# Shaping a nanobody to a DsrE family protein

The starting design is a 119-residue nanobody (VHH) modelled against a DsrE family protein, with all three of its binding loops, the CDRs, resting on the target.

Target sequence: MDALLETNPPPHGVMFLIRNEREDALVELLPRARYYIERMQARLPGTHMAVISYGPELVALSHAKRADYPGLQDEAVALAQMDNVDLHLCGAFAADVNLDAGDFPPELDVVPSSTATYQDYEALGYETIVLQPAW

Starting nanobody: QVQLQESGGGLVQAGGSLRLSCAASGSDSFVFIMGWYRQAPGKLRELVAAIDPDGRTKYADSVKGRFTISRDNAKNTVYLQMNSLKAEDTAVYYCNAILLLNRKESDYWGQGTQVTVSS

Here is the predicted structure of the unmutated complex.
Amino acid sequence: MDALLETNPPPHGVMFLIRNEREDALVELLPRARYYIERMQARLPGTHMAVISYGPELVALSHAKRADYPGLQDEAVALAQMDNVDLHLCGAFAADVNLDAGDFPPELDVVPSSTATYQDYEALGYETIVLQPAW
Amino acid sequence: QVQLQESGGGLVQAGGSLRLSCAASGSDSFVFIMGWYRQAPGKLRELVAAIDPDGRTKYADSVKGRFTISRDNAKNTVYLQMNSLKAEDTAVYYCNAILLLNRKESDYWGQGTQVTVSS
Repeated sequence: MDALLETNPPPHGVMFLIRNEREDALVELLPRARYYIERMQARLPGTHMAVISYGPELVALSHAKRADYPGLQDEAVALAQMDNVDLHLCGAFAADVNLDAGDFPPELDVVPSSTATYQDYEALGYETIVLQPAW
Repeated sequence: QVQLQESGGGLVQAGGSLRLSCAASGSDSFVFIMGWYRQAPGKLRELVAAIDPDGRTKYADSVKGRFTISRDNAKNTVYLQMNSLKAEDTAVYYCNAILLLNRKESDYWGQGTQVTVSS
């Protein structure tokens, strides 16, 4: 039994939080989130998974950065299109760096505030997992 | 509890080869990154090689072309094939895993296996 599945009761959903000063952090962290999501959903089918990116790392997903991070945008879109998976980008942070929702693939949900979004998930009983780069 | 068990260390002549293995055991773990670090006496522990479930790798410059990391995802086992060994490769080699356990992502370490390269 996965350690997450040992909780009593099972989580209503899971949210992964990503904020990192490295613009390239999602190169490592999106595959890691997908790996965990696939394994968690295999054990708990129908469990909702949210990924929230709310720091400088989200810039790597913008259309302007597509050539700098080959395949990363496509990986993010593929993750967001998985059953019961949402990928949220912080619109407040994006605005601080002069980006808006049109600068990102439409499959990615640019939310007005990542704080409000994660607070809504917490109120629904979601378990929180913070991801940090390891290499 | 997650445990990492290394095997395959020993004494080998320069130019020789060794293959290290490390199995992660623990029925409820998600093991993402597995890898090897090494530490010689009086030196800092350094990365040797790491691999993720998709086969993406990272190597220290000092071992590129000589060492190959590979992984069996079904067994949560990582292997390090060490060829063309040099005296400078003498160290304790530690298995490392990054995994999610109990809602927390942490790194775990084996107890280490000695590799000694004689000239």

Residues are numbered sequentially along each chain, not by an antibody scheme. CDR1 lies against the target's N-terminus and the helix bearing Arg32, Tyr35 and Tyr36. CDR2 meets the same helix and reaches target Glu75 and Trp135, while CDR3 spans the helix and a strand carrying Glu127 and Ile129. Every structure and outcome here is computed, and none is measured in a laboratory.

## 1. Arg56→Ala

Is Arg56→Ala in CDR2 deleterious to binding of the target?

Prediction: Yes, it is deleterious. Arg56 rests against target Pro31 and forms a salt bridge with Glu75. Alanine has neither the reach nor the charge for this, which may explain the setback, although the variant cannot be placed reliably on the target. The starting design remains the current lead.

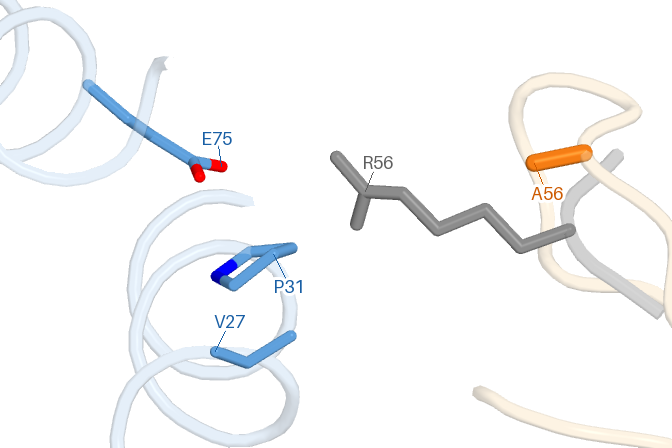
Arg56→Ala near target Pro31 and Glu75, with the old side chain in gray, the new one in orange and target residues in blue. Throughout, dashed lines are the polar contacts of just the one model drawn; the description keeps to bonds found in a majority of the models.

## 2. Arg103→Phe

Could Arg103→Phe in CDR3 give the binder a tighter hold on the target?

Prediction: Yes, a far tighter hold. Arginine touches target Leu4, hydrogen-bonds to Thr7 and pairs with Glu127. Phenylalanine gives up the polar bonds but still lies against Leu4 and Glu127, and it adds Pro11, Met40 and Ile129. This largely nonpolar patch seems to suit an aromatic ring better than a charge. The variant becomes the current lead.

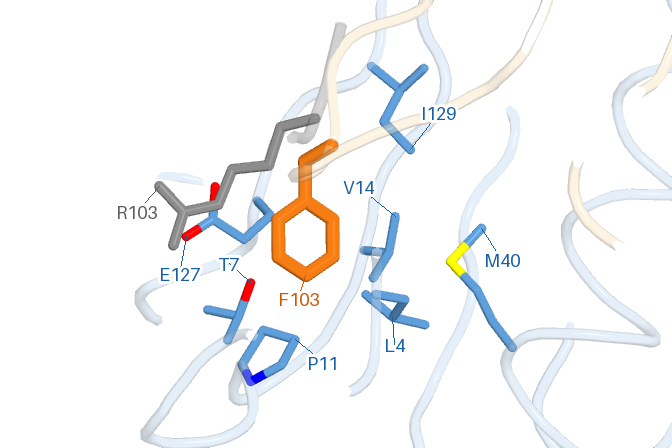
Arg103→Phe among target Leu4, Thr7, Pro11, Met40, Glu127 and Ile129.

## 3. Pro53→Gly

Does Pro53→Gly in CDR2 sacrifice binding strength?

Prediction: No, strength is roughly preserved. The proline ring sits against target Tyr35, which glycine only grazes, so that contact appears to contribute little. With no clear gain, the current lead keeps Pro53.

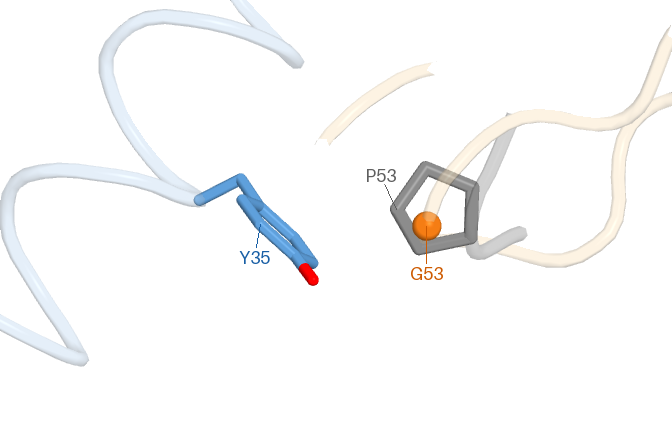
Pro53→Gly beside target Tyr35.

## 4. Ala50→Pro

Is Ala50→Pro in CDR2 deleterious to binding?

Prediction: No, it is neutral. Both residues meet target Trp135, though binder Lys58 loses its own contact with that ring. Either small nonpolar side chain seems adequate here, and Ala50 stays.

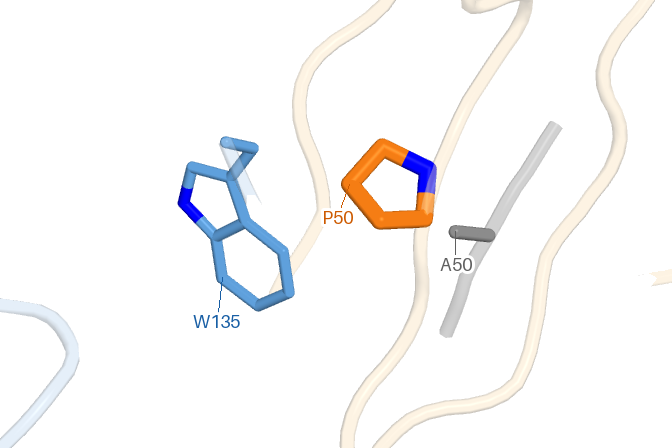
Ala50→Pro beside target Trp135.

## 5. Phe103→Gly

Could Phe103→Gly in CDR3 tighten the binder's hold?

Prediction: No, the hold is far looser. The ring's packing against target Leu4, Pro11, Met40, Glu127 and Ile129 gives way to faint contact along the strand from Glu127 to Ile129. With no side chain, glycine presumably leaves the nonpolar patch uncovered. Phe103 is retained.

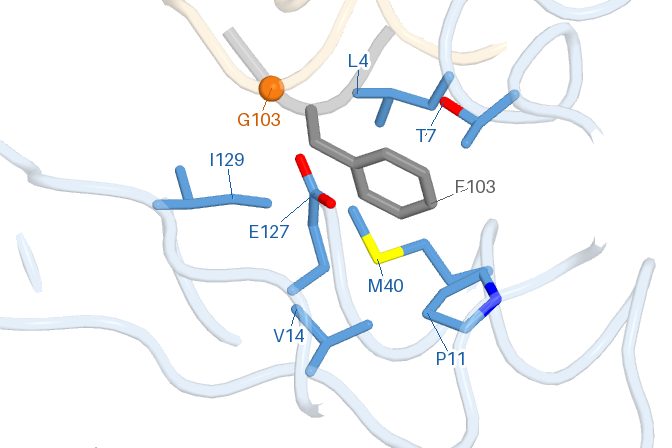
Phe103→Gly among target Leu4, Pro11, Met40, Glu127 and Ile129.

## 6. Leu100→Tyr

Does Leu100→Tyr in CDR3 sacrifice binding strength?

Prediction: Yes, a great deal of it. In the current lead, Leu100 nestles against target Tyr36, Met40 and Ile129, between helix and strand. Tyrosine may be too long or too polar at its tip for that space, but the variant's placement is too uncertain to confirm this. Leu100 stays.

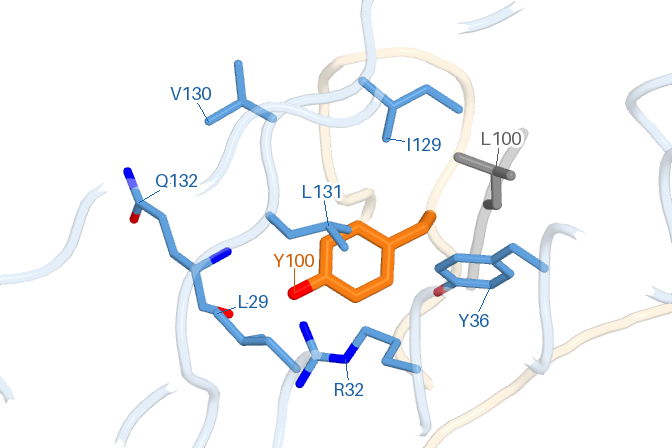
Leu100→Tyr, with the variant laid onto the earlier design's pose, near target Arg32, Tyr36, Ile129 and Leu131.

## 7. Leu101→Asn

Is Leu101→Asn in CDR3 deleterious to binding of the target?

Prediction: No, it is neutral. Leucine merely brushes target Ala3, and asparagine makes no consistent contact. A position so peripheral probably has little to lose by turning polar. The current lead is unchanged.

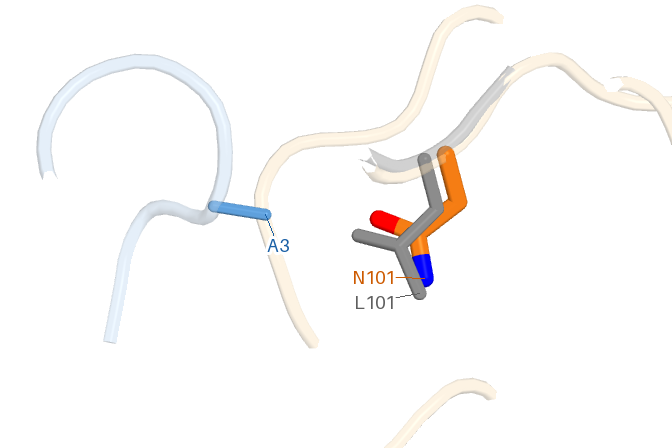
Leu101→Asn near target Ala3.

## 8. Glu105→Gln

Could Glu105→Gln in CDR3 give the binder a tighter hold?

Prediction: No, a much looser one. Glutamate lies against target Arg32 and Tyr36, forming a salt bridge with the first and a hydrogen bond with the second. Glutamine hydrogen-bonds to both, but the salt bridge and close packing are gone. Since the two side chains are nearly the same size, the negative charge is probably what matters. Glu105 is kept.

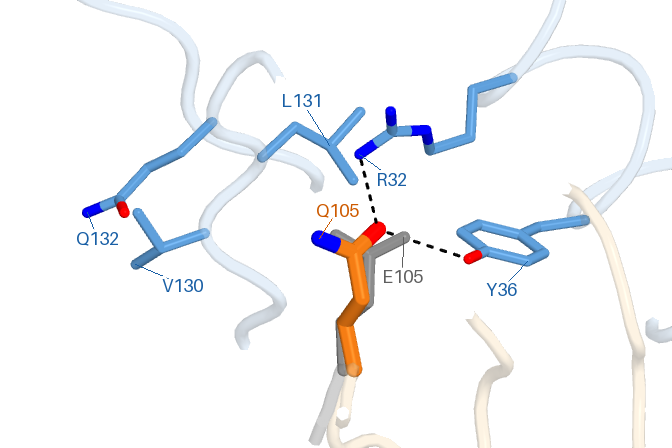
Glu105→Gln near target Arg32, Tyr36 and Gln132.

## 9. Asn102→Phe

Does Asn102→Phe in CDR3 sacrifice binding strength?

Prediction: Yes, strength is sacrificed. Asparagine hardly reaches target Ala3, whereas phenylalanine settles against it, so the contacts do not explain the decline. The current lead keeps Asn102.

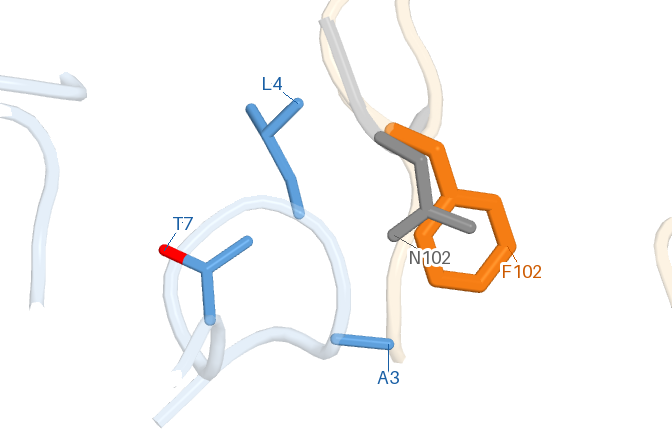
Asn102→Phe near target Ala3, Leu4 and Thr7.

## 10. Phe32→Asn

Is Phe32→Asn in CDR1 deleterious to binding?

Prediction: No; it is advantageous. The binder's phenylalanine lies across target Pro31, Arg32, Tyr35 and Tyr36, and asparagine keeps all of these but Pro31. A smaller, polar side chain may sit more comfortably beside the charged arginine and the tyrosine hydroxyls, though no new bond appears. This variant, which also carries Phe103, becomes the current lead.

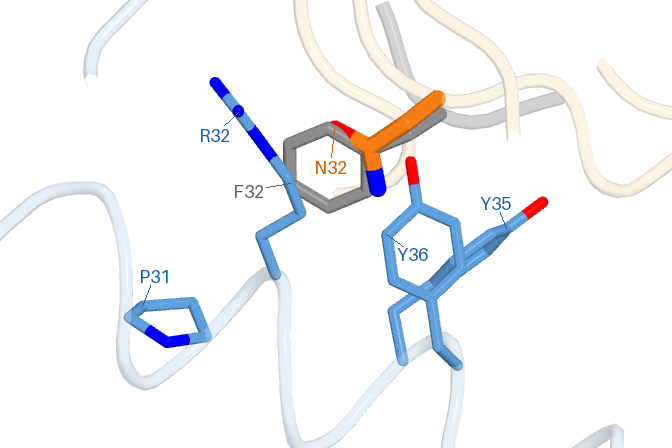
Binder Phe32→Asn beside target Pro31, Arg32, Tyr35 and Tyr36.

## 11. Phe103→Pro

Could Phe103→Pro in CDR3 give the binder a tighter hold on the target?

Prediction: No, a far looser hold. Phenylalanine covers target Pro11, Met40, Glu127 and Ile129, while proline only skims Thr128, Ile129 and Val130. Elsewhere, binder Leu100 picks up target Met40, and binder Asp52 loses target Trp135. Proline is probably too short to fill the patch and may also bend the loop. Phe103 stays.

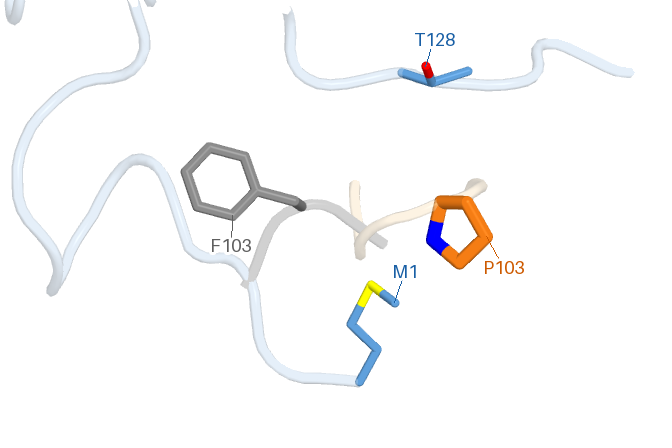
Phe103→Pro, with the old binder laid onto the new pose, near target Met1 and Thr128.

## 12. Ile98→Thr

Does Ile98→Thr in CDR3 sacrifice binding strength?

Prediction: Yes, and heavily. Isoleucine touches Ala134 in the target's C-terminal tail, but the smaller, more polar threonine finds no lasting partner. Binder Phe103 also loses target Met40, which suggests that Ile98 helps position the rest of the loop. The mutation is not carried forward.

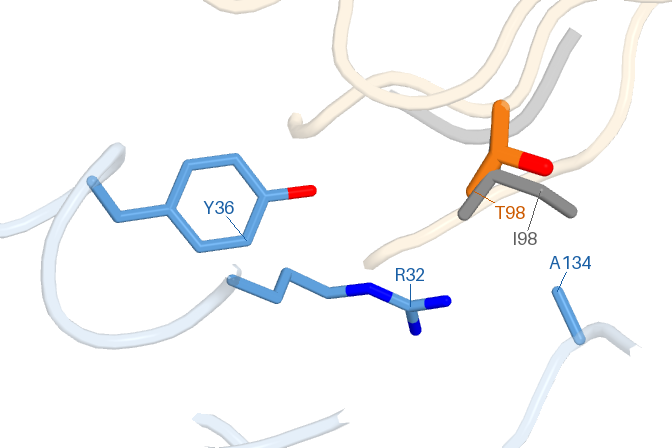
Ile98→Thr near target Arg32, Tyr36 and Ala134.

## 13. Ile33→Gly

Is Ile33→Gly in CDR1 deleterious to binding of the target?

Prediction: Yes, severely so. Isoleucine offers target Trp135 a nonpolar surface, and with glycine that contact nearly vanishes. Binder Phe103 loses target Met40, and binder Lys58 comes close to the like charge of target Arg22. New hydrogen bonds, from binder Asn32 to target Arg32 and from binder Tyr37 to the backbone of target Ala134, apparently cannot compensate. Ile33 is retained.

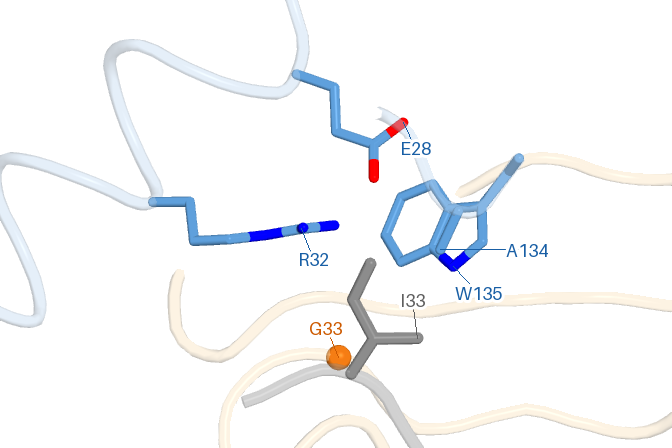
Ile33→Gly near target Glu28, Arg32, Ala134 and Trp135.

## 14. Phe30→Ile

Could Phe30→Ile in CDR1 tighten the binder's hold?

Prediction: Yes, the hold is tighter. Phenylalanine reaches target Leu4, Tyr36, Arg39, Met40 and Arg43, whereas isoleucine sits on Tyr35, Tyr36 and Arg39. Target Tyr35 also loses its hydrogen bond to the backbone of binder Val31 and its contact with binder Asn32. A compact, branched side chain may fit the helix better, but the contacts alone do not account for the gain. The variant becomes the current lead.

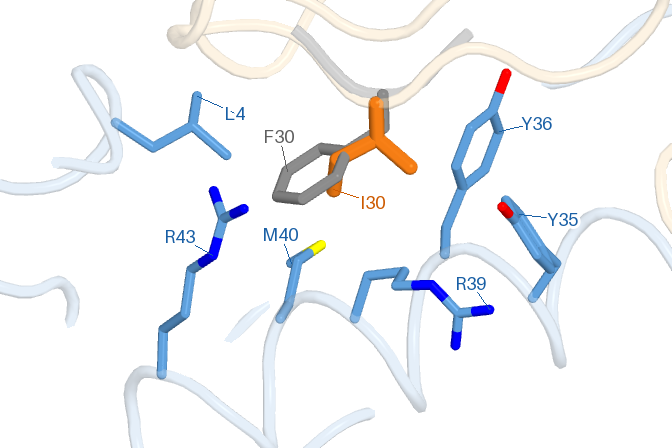
Phe30→Ile among target Leu4, Tyr35, Tyr36, Arg39, Met40 and Arg43.

## 15. Phe103→Tyr

Does Phe103→Tyr in CDR3 sacrifice binding strength?

Prediction: No, strength is about the same. Tyrosine covers target Pro11, Met40, Glu127 and Ile129 as phenylalanine does, suggesting that the shared ring is what counts. Binder Arg56 loses its salt bridge with target Glu75 at no evident overall cost, so that bridge may not be the whole of its role. The current lead keeps Phe103.

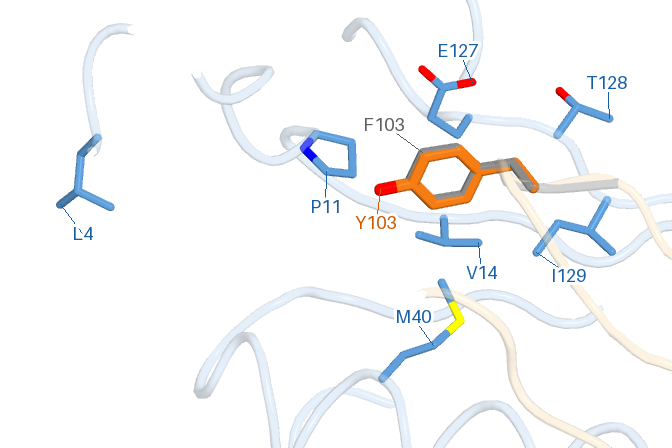
Phe103→Tyr among target Pro11, Met40, Glu127 and Ile129.

## The best design

The best design of the series carries Arg103→Phe, Phe32→Asn and Phe30→Ile. It is predicted to be far better than the start, and its interface is modelled with confidence.

Final nanobody: QVQLQESGGGLVQAGGSLRLSCAASGSDSIVNIMGWYRQAPGKLRELVAAIDPDGRTKYADSVKGRFTISRDNAKNTVYLQMNSLKAEDTAVYYCNAILLLNFKESDYWGQGTQVTVSS

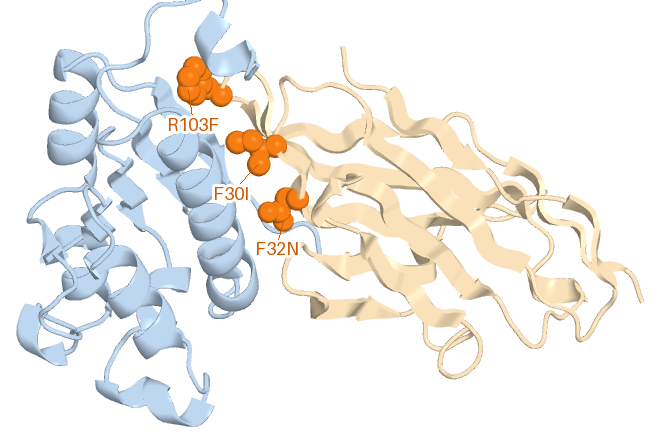
The final complex, with the target in pale blue, the binder in pale orange and the side chains that differ from the start as orange spheres.

## What does this target want from a binder?

In CDR3, the predictions favor an aromatic ring at position 103, either phenylalanine or tyrosine, over target Pro11, Met40, Glu127 and Ile129. They also favor leucine at 100 between target Tyr36 and Ile129, and a negative charge at 105 facing target Arg32. At the target's tail, they favor branched nonpolar side chains, with binder Ile98 on Ala134 and binder Ile33 on Trp135.

Along the target's helix, isoleucine at binder position 30 and asparagine at 32 are each preferred to phenylalanine. Arginine is preferred to alanine at binder position 56, near target Pro31 and Glu75. Binder positions 50, 53 and 101 tolerate the mutations tried, without benefit.

The predictions argue against arginine, glycine or proline at binder position 103, tyrosine at 100, phenylalanine at 102, removing the charge at 105, and shrinking the side chains at 33 or 98. Extra contact is not enough by itself: the favored side chains appear to be those matching the size and polarity of the surface they face.